# Nanobody changes against a Bacteroidota plasmid stabilization system protein

The nanobody covers a mixed surface on its target, a plasmid stabilization system protein from Bacteroidota. Helices and a connecting loop present aromatic, aliphatic and charged side chains, beside a largely hydrophobic loop and the ends of nearby strands.

Target sequence: MYNSEILPFAKKDISEAASWYNSKEKGLGNRFIQAVRNKVMLIRQNPKISSIRYDTVQTAVLDIFPFMIHYTVDDFKKIVIIVGVFHTSLDPGRWTKRK

Starting nanobody: QVQLVESGGGLVQAEGSLRLSCLVSGDVGSRAVMGWYRQAPGKQREFVARIFGDTIIEYADSVRGRFTISKDNSKKTLYLQMGSLQPEDTAVYYCRLIYLDDYWGQGTQVTVSS

Predicted starting complex, target first:
């Protein structure tokens, strides 16, 4: 099982989404954070679960929220690096470059 | 643009049943958070039921065991099956969808007579 590292930008992505859900109804942000944690655990167990689309960056969709985890894999250190968490229906260009 | 249209409200006798529908138009994935809320006259809008994606369901205590939320992704429709209706269930029922933004329907009136 790989270790995980969540980069500062990805922590901000998670915090902002959780805050937005909490602003809609108490407890929704906690549900979102739990969904992120669950998917990160699956990625740690099987880092090759998704297709590589942008060289070393891979993506995995959350189970019950319309968000996608962007991550890279360091096979030497056995670490998965969470680089971003974005809504799945946003312009795909935002995932890889400016539109 | 996402739009929500409720239907199926009306007048029903106590202990009766009613099924509400909410048709979702627009580009929305199956992983949206969807739910039903209600507002009785002079009261604040309150939570009734919601579904996260296709799997996790929550109910308000006042309706647990009597109401069932479900959805049909092929018809883009959210349902609320209401059974054992009582006069205190009288309210305008609203469909809600949380996706890119927070969307509300216009509501459908449910009136339960004794």
């Amino acid at each position: 099982m790989y270790n995980s590292e969540i980069l500062p930008f990805a922590k901000k992505d998670i915090s902002e989404a959780a805050s937005w859900y909490n602003s809609k109804e108490k407890g929704l942000g906690n549900r979102f954070i739990q969904a992120v944690r669950n998917k990160v655990m699956l990625i740690r167990q099987n880092p090759k679960i998704s297709s590589i689309r942008y060289d070393t960056v891979q993506t995995a969709v959350l189970d019950i929220f319309p968000f996608m985890i962007h991550y890279t894999v360091d096979d030497f250190k056995k670490i998965v690096i969470i680089v971003g968490v974005f809504h799945t229906s946003l312009d795909p260009g935002r995932w890889t470059k400016r539109k | 643009q996402v739009q929500l249209v409720e239907s199926g409200g009306g007048l029903v006798q106590a202990e009766g049943s009613l099924r509400l529908s909410c048709l979702v138009s627009g580009d929305v994935g199956s992983r949206a958070v969807m739910g039903w809320y209600r507002q009785a006259p002079g009261k604040q809008r309150e939570f009734v039921a919601r579904i996260f994606g296709d799997t996790i369901i929550e109910y308000a205590d006042s309706v647990r065991g009597r109401f069932t939320i479900s959805k049909d992704n092929s018809k883009k429709t959210l349902y609320l099956q209401m059974g054992s209706l009582q006069p205190e269930d009288t309210a305008v029922y609203y469909c809600r969808l949380i996706y890119l933004d927070d969307y509300w329907g216009q509501g459908t009136q449910v009136t339960v007579s004794s």

All structures and effects on binding here come from computation, not from experiment. Each step alters the parent sequence, meaning the best design so far, and is compared with it.

## Step 1: F52Y and D101G

F52Y with D101G gives a large predicted loss. In the parent, binder F52 in CDR2 lies against target L28, R31, I64 and F65, while binder D101 in CDR3 only grazes target W20 and K24. A hydroxyl may suit the mostly nonpolar surroundings of F52 poorly, but the variant has no reliable pose, and neither change is tested alone.

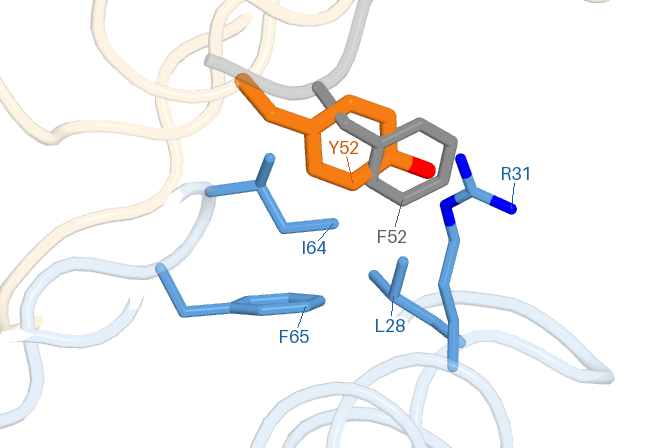
F52Y beside target L28, R31, I64 and F65, with the old side chain in gray, the new one in orange and target residues in blue. The close-ups each come from a single predicted structure, whose polar contacts are dashed; the text goes by what most predictions agree on, which may be fewer bonds.

## Step 2: R50W, F52Y, I56E and R96K

The combination of R50W, F52Y, I56E and R96K is predicted to bind worse. The parent's R50 and R96 both form salt bridges with target E25, and its I56 rests on target I64. Tryptophan removes one of those positive charges and lysine shortens the other's reach. This could weaken the hold on E25, although the variant's placement is uncertain.

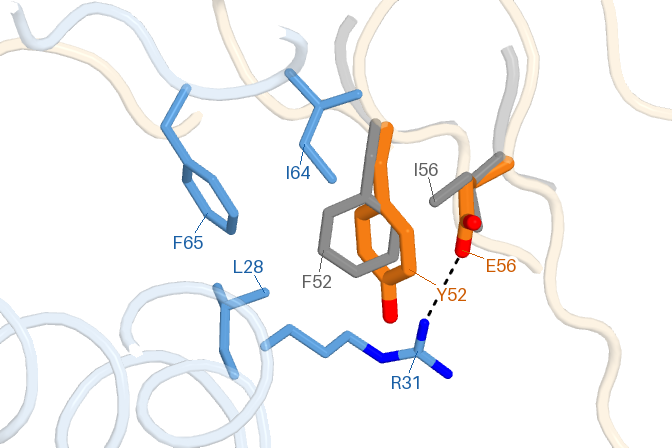
F52Y and I56E with target L28, R31, I64 and F65.

## Step 3: T55D and E58T

A large predicted loss follows T55D and E58T, both in CDR2. Binder T55 hardly reaches target I64, whereas binder E58 pairs with target R31. Threonine cannot supply that charge, which may matter in this parent, where no other acid bridges to that arginine. The new contacts cannot be assigned with confidence.

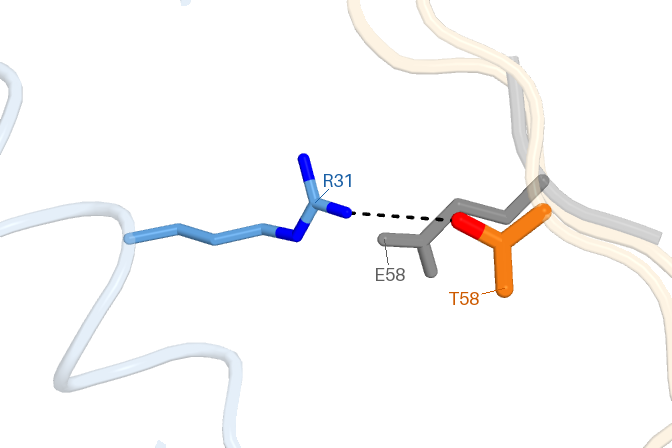
E58T next to target R31.

## Step 4: R50N and D101Y

With R50N and D101Y, the nanobody is predicted to bind far worse. Asparagine is neutral and short, so it probably replaces neither binder R50's salt bridge to target E25 nor its packing against target L28. Tyrosine trades an acid for a bulky ring at the interface's edge. No dependable pose shows which matters more.

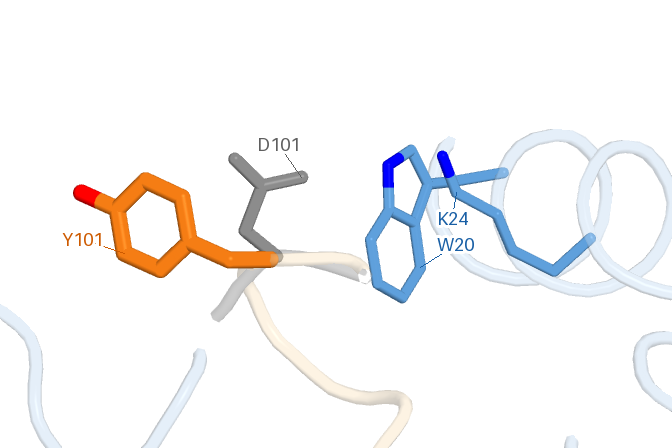
D101Y near target W20 and K24, with the variant laid onto the parent's pose.

## Step 5: T55Y and D101M

T55Y plus D101M brings a large predicted loss. Both original residues touch the target only lightly, and the variant cannot be placed reliably, so the contacts do not explain the result. The starting nanobody remains the parent sequence.

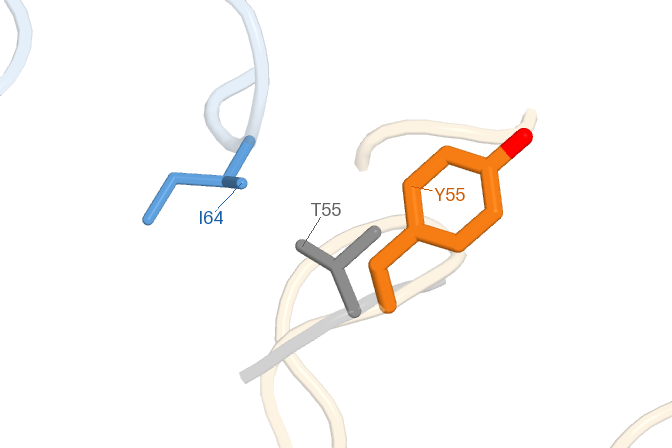
T55Y beside target I64.

## Step 6: S30R, V33F, Y99N and D101E

The combination of S30R, V33F, Y99N and D101E is predicted to bind better. In CDR1, binder V33 touches target F65, whereas the larger F33 lies against target E25 and L28. In CDR3, Y99's packing against target P66, H87 and S89 gives way to a hydrogen bond from N99's backbone to target Y21. Binder L100 picks up target P66 and F67, while binder I98 loses target K24.

Binder R30 has no steady contact and E101 only brushes target W20. The repacking is therefore a plausible cause, though no change is isolated. All four are carried forward.

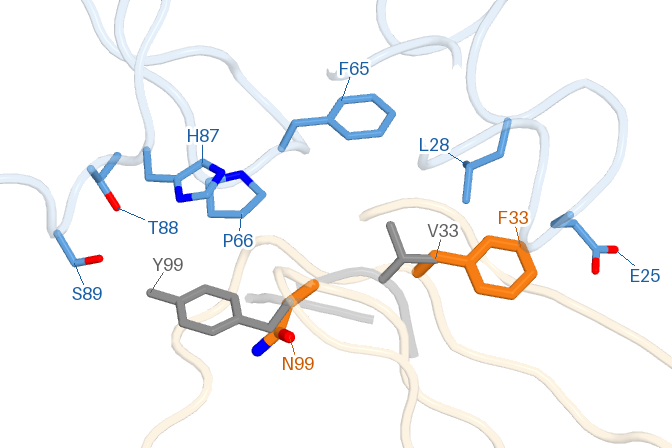
Y99N and V33F with target E25, L28, F65, P66, H87 and S89.

## Step 7: R50K and I56E

R50K and I56E together yield a predicted gain. Binder K50 keeps the salt bridge to target E25. Binder I56, which in this parent merely grazes target R31, becomes a glutamate that pairs with it, and this added charge match may explain the gain. Elsewhere, binder I98 regains target K24, and the binder's own R31 lets go of target V61, L62 and F65. Both changes join the parent sequence.

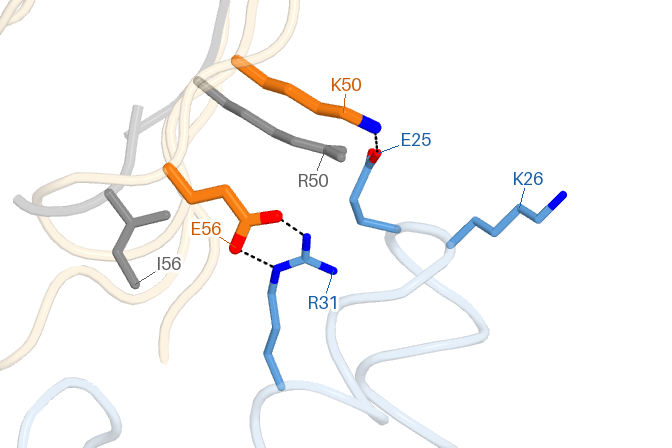
R50K and I56E with target E25, K26 and R31.

## Step 8: R30K, K50N, F52I and D102Y

The variant carrying R30K, K50N, F52I and D102Y is predicted to bind far worse. In the current parent, binder R30 hydrogen-bonds to the backbone of target L62 and D63 and lies along target D63 through P66. Binder F52 covers target E25, L28 and R31, and binder D102 meets target K24.

Lysine offers fewer hydrogen-bond donors than arginine, N50 has no charge for target E25, and isoleucine lacks a broad ring. Any of these could contribute, as the variant has no trustworthy pose.

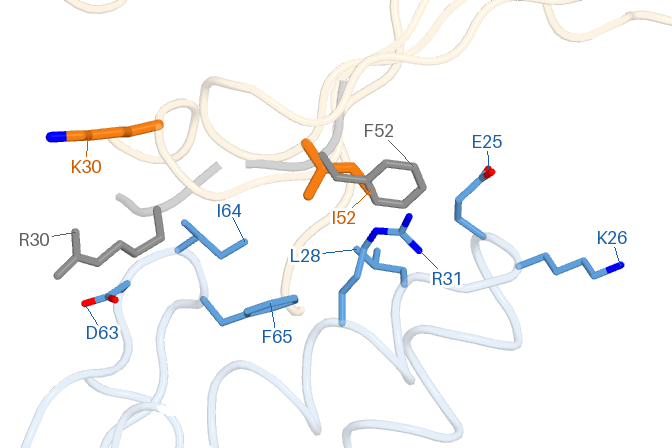
F52I and R30K, overlaid on the parent's pose, with target E25, L28, R31, D63, I64 and F65.

## Step 9: F52W, R96Q, N99Y and L100N

F52W, R96Q, N99Y and L100N produce a large predicted loss. Binder R96 bridges to target E25 and hydrogen-bonds to the backbone of target K24, whereas Q96 scarcely reaches K24. Binder W52 keeps target L28 and R31 but loses E25, and polar N100 keeps target H87 but loses P66 and F67. Binder Y99 retains the backbone bond and touches target P66, while binder E58 loses its salt bridge. The damage is plausibly spread over several sites.

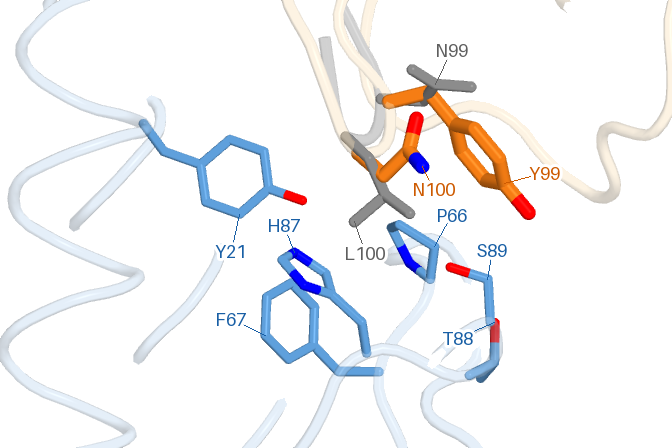
L100N and N99Y among target Y21, P66, F67 and H87.

## Step 10: E58D and R96G

Predicted binding is far worse with E58D and R96G. Glycine removes the side chain that ties CDR3 to target K24 and E25, and aspartate shortens the acid reaching target R31. Losing the arginine seems the likelier cause, but no reliable pose supports that inference.

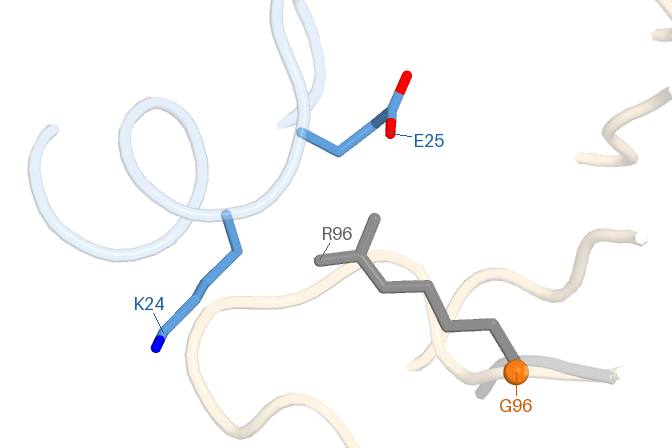
R96G by target K24 and E25, with the variant placed on the parent's pose.

## Step 11: G29L and R31F

The CDR1 changes G29L and R31F give a predicted gain. Binder position 29 has no steady contact before or after, and binder position 31 only skims target I64 with either side chain. Binder E58 even loses its salt bridge to target R31, so the contacts leave the gain unexplained. Both changes are kept.

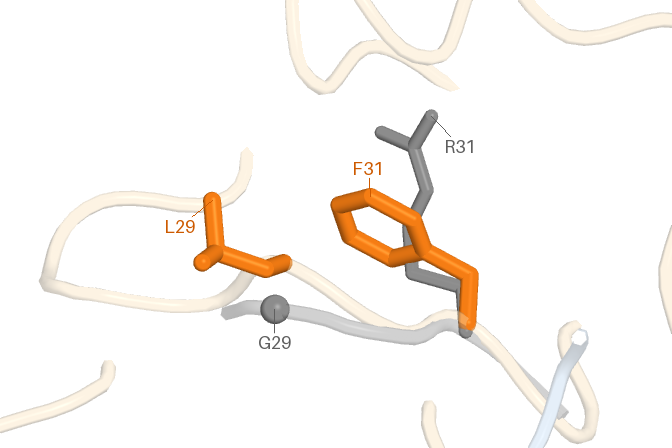
R31F and G29L, with no target residue close enough to be drawn.

## Step 12: M34R and D102E

With M34R and D102E, the nanobody is predicted to bind better. Neither residue at binder position 34 steadily touches the target, and D102's packing against target K24 becomes E102's glancing contact with target W20 and K24. Again the contacts offer no clear reason. This variant becomes the parent sequence.

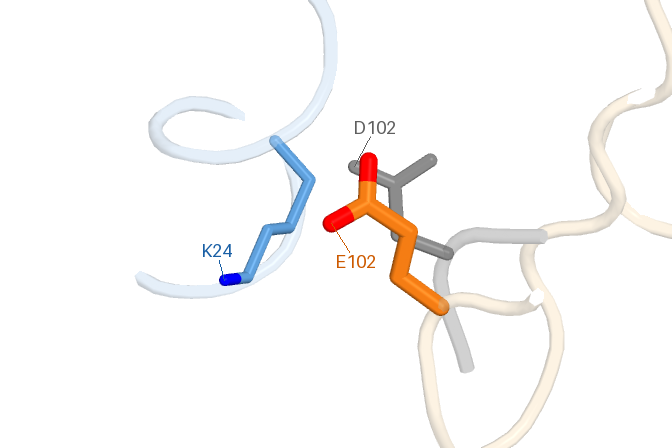
D102E next to target K24.

## Step 13: R30S and F33M

R30S with F33M leads to a large predicted loss. Binder S30 loses the arginine's hydrogen bonds to the backbone of target L62 and D63 and only grazes target I64, F65 and P66. Binder M33 still meets target E25 and L28. Binder N99 also slips off target P66, while binder K50 adds packing against target E25. The pattern points to serine being too short, although F33M may contribute.

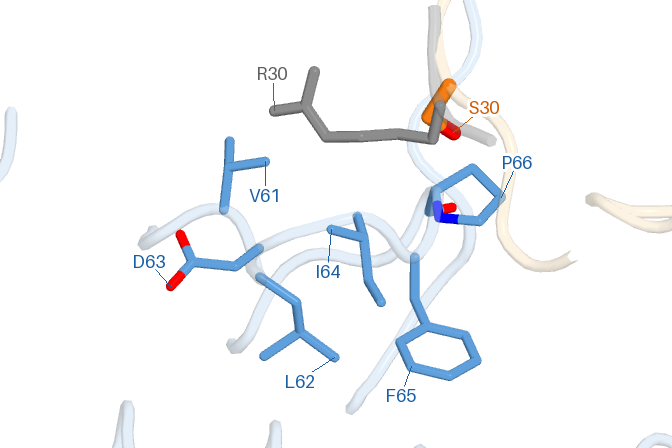
R30S along target V61 through P66.

## Step 14: L29F and N99Q

A predicted loss accompanies L29F and N99Q. Binder position 29 still lacks a steady contact, and Q99, like N99, bonds through its backbone to target Y21 and rests against target P66. These unchanged contacts do not account for the loss.

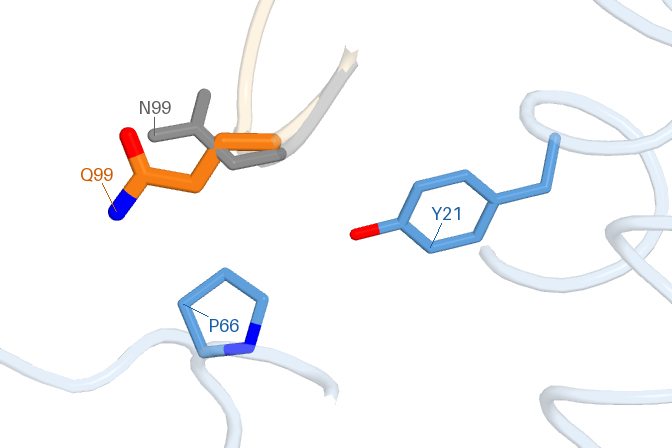
N99Q with target Y21 and P66.

## Step 15: F33E and R96T

The pair F33E and R96T is predicted to bind far worse. An acid replaces the binder ring that lies against target E25 and L28, while threonine removes a positive partner of E25. Charge repulsion and lost packing are reasonable guesses, though the variant's pose is uncertain.

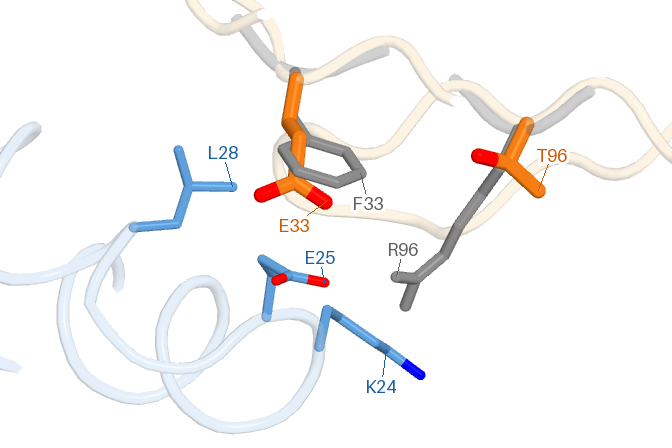
F33E and R96T, laid onto the parent's pose, with target K24, E25 and L28.

## Step 16: F33L and R96Y

F33L and R96Y result in a large predicted loss. Binder L33 preserves contact with target E25 and L28, but Y96 only brushes E25, losing both the salt bridge and the bond to target K24's backbone. Binder K50 gains packing against target E25. The missing arginine is the likelier cause, though it is not isolated.

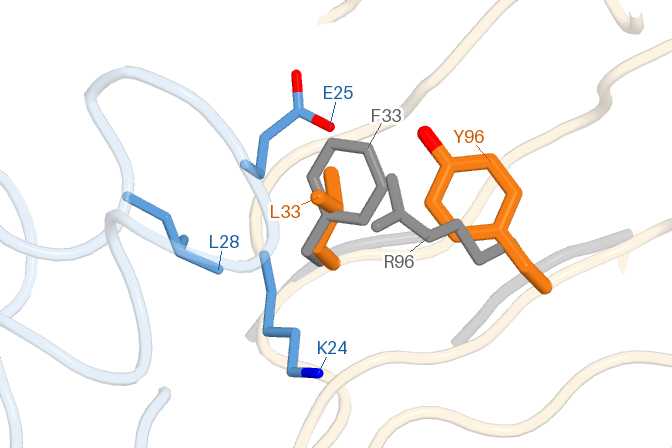
F33L and R96Y with target K24, E25 and L28.

## The resulting design

The best design is the one from step 12, predicted to bind far better than the start, with a confidently modelled interface. It carries G29L, S30R, R31F, V33F, M34R, R50K, I56E, Y99N, D101E and D102E.

Final sequence: QVQLVESGGGLVQAEGSLRLSCLVSGDVLRFAFRGWYRQAPGKQREFVAKIFGDTEIEYADSVRGRFTISKDNSKKTLYLQMGSLQPEDTAVYYCRLINLEEYWGQGTQVTVSS

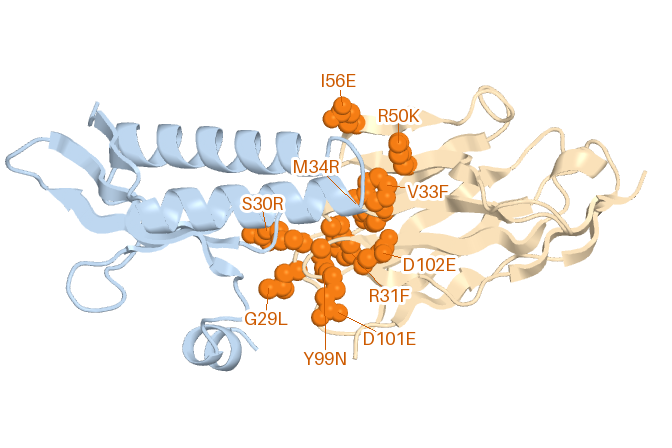
The final complex, with the target in pale blue, the binder in pale orange and side chains that differ from the start as orange spheres.

## What this target wants from a binder

Because changes always come in groups, preferences at single positions are inferences. The predictions favor positive charges around target E25: lysine or arginine at binder position 50, and arginine at 96, which also reaches the backbone of target K24. They favor an acid facing target R31, supplied in the final design by binder E56, and a long arginine at binder position 30 to hydrogen-bond with the backbone of target L62 and D63.

For packing, they favor phenylalanine at binder positions 33 and 52 over target L28, binder I98 against target W20 and Y21, and binder L100 against target P66 and H87. Between the last two, a compact asparagine at 99 bonds through its backbone to target Y21.

The changes to avoid, on these predictions, are replacing binder R96 or F52, neutralizing position 50, shortening R30 and placing an acid at 33. Keeping an acid at binder position 101 also looks prudent: it makes little contact, yet every variant without one is predicted to bind far worse.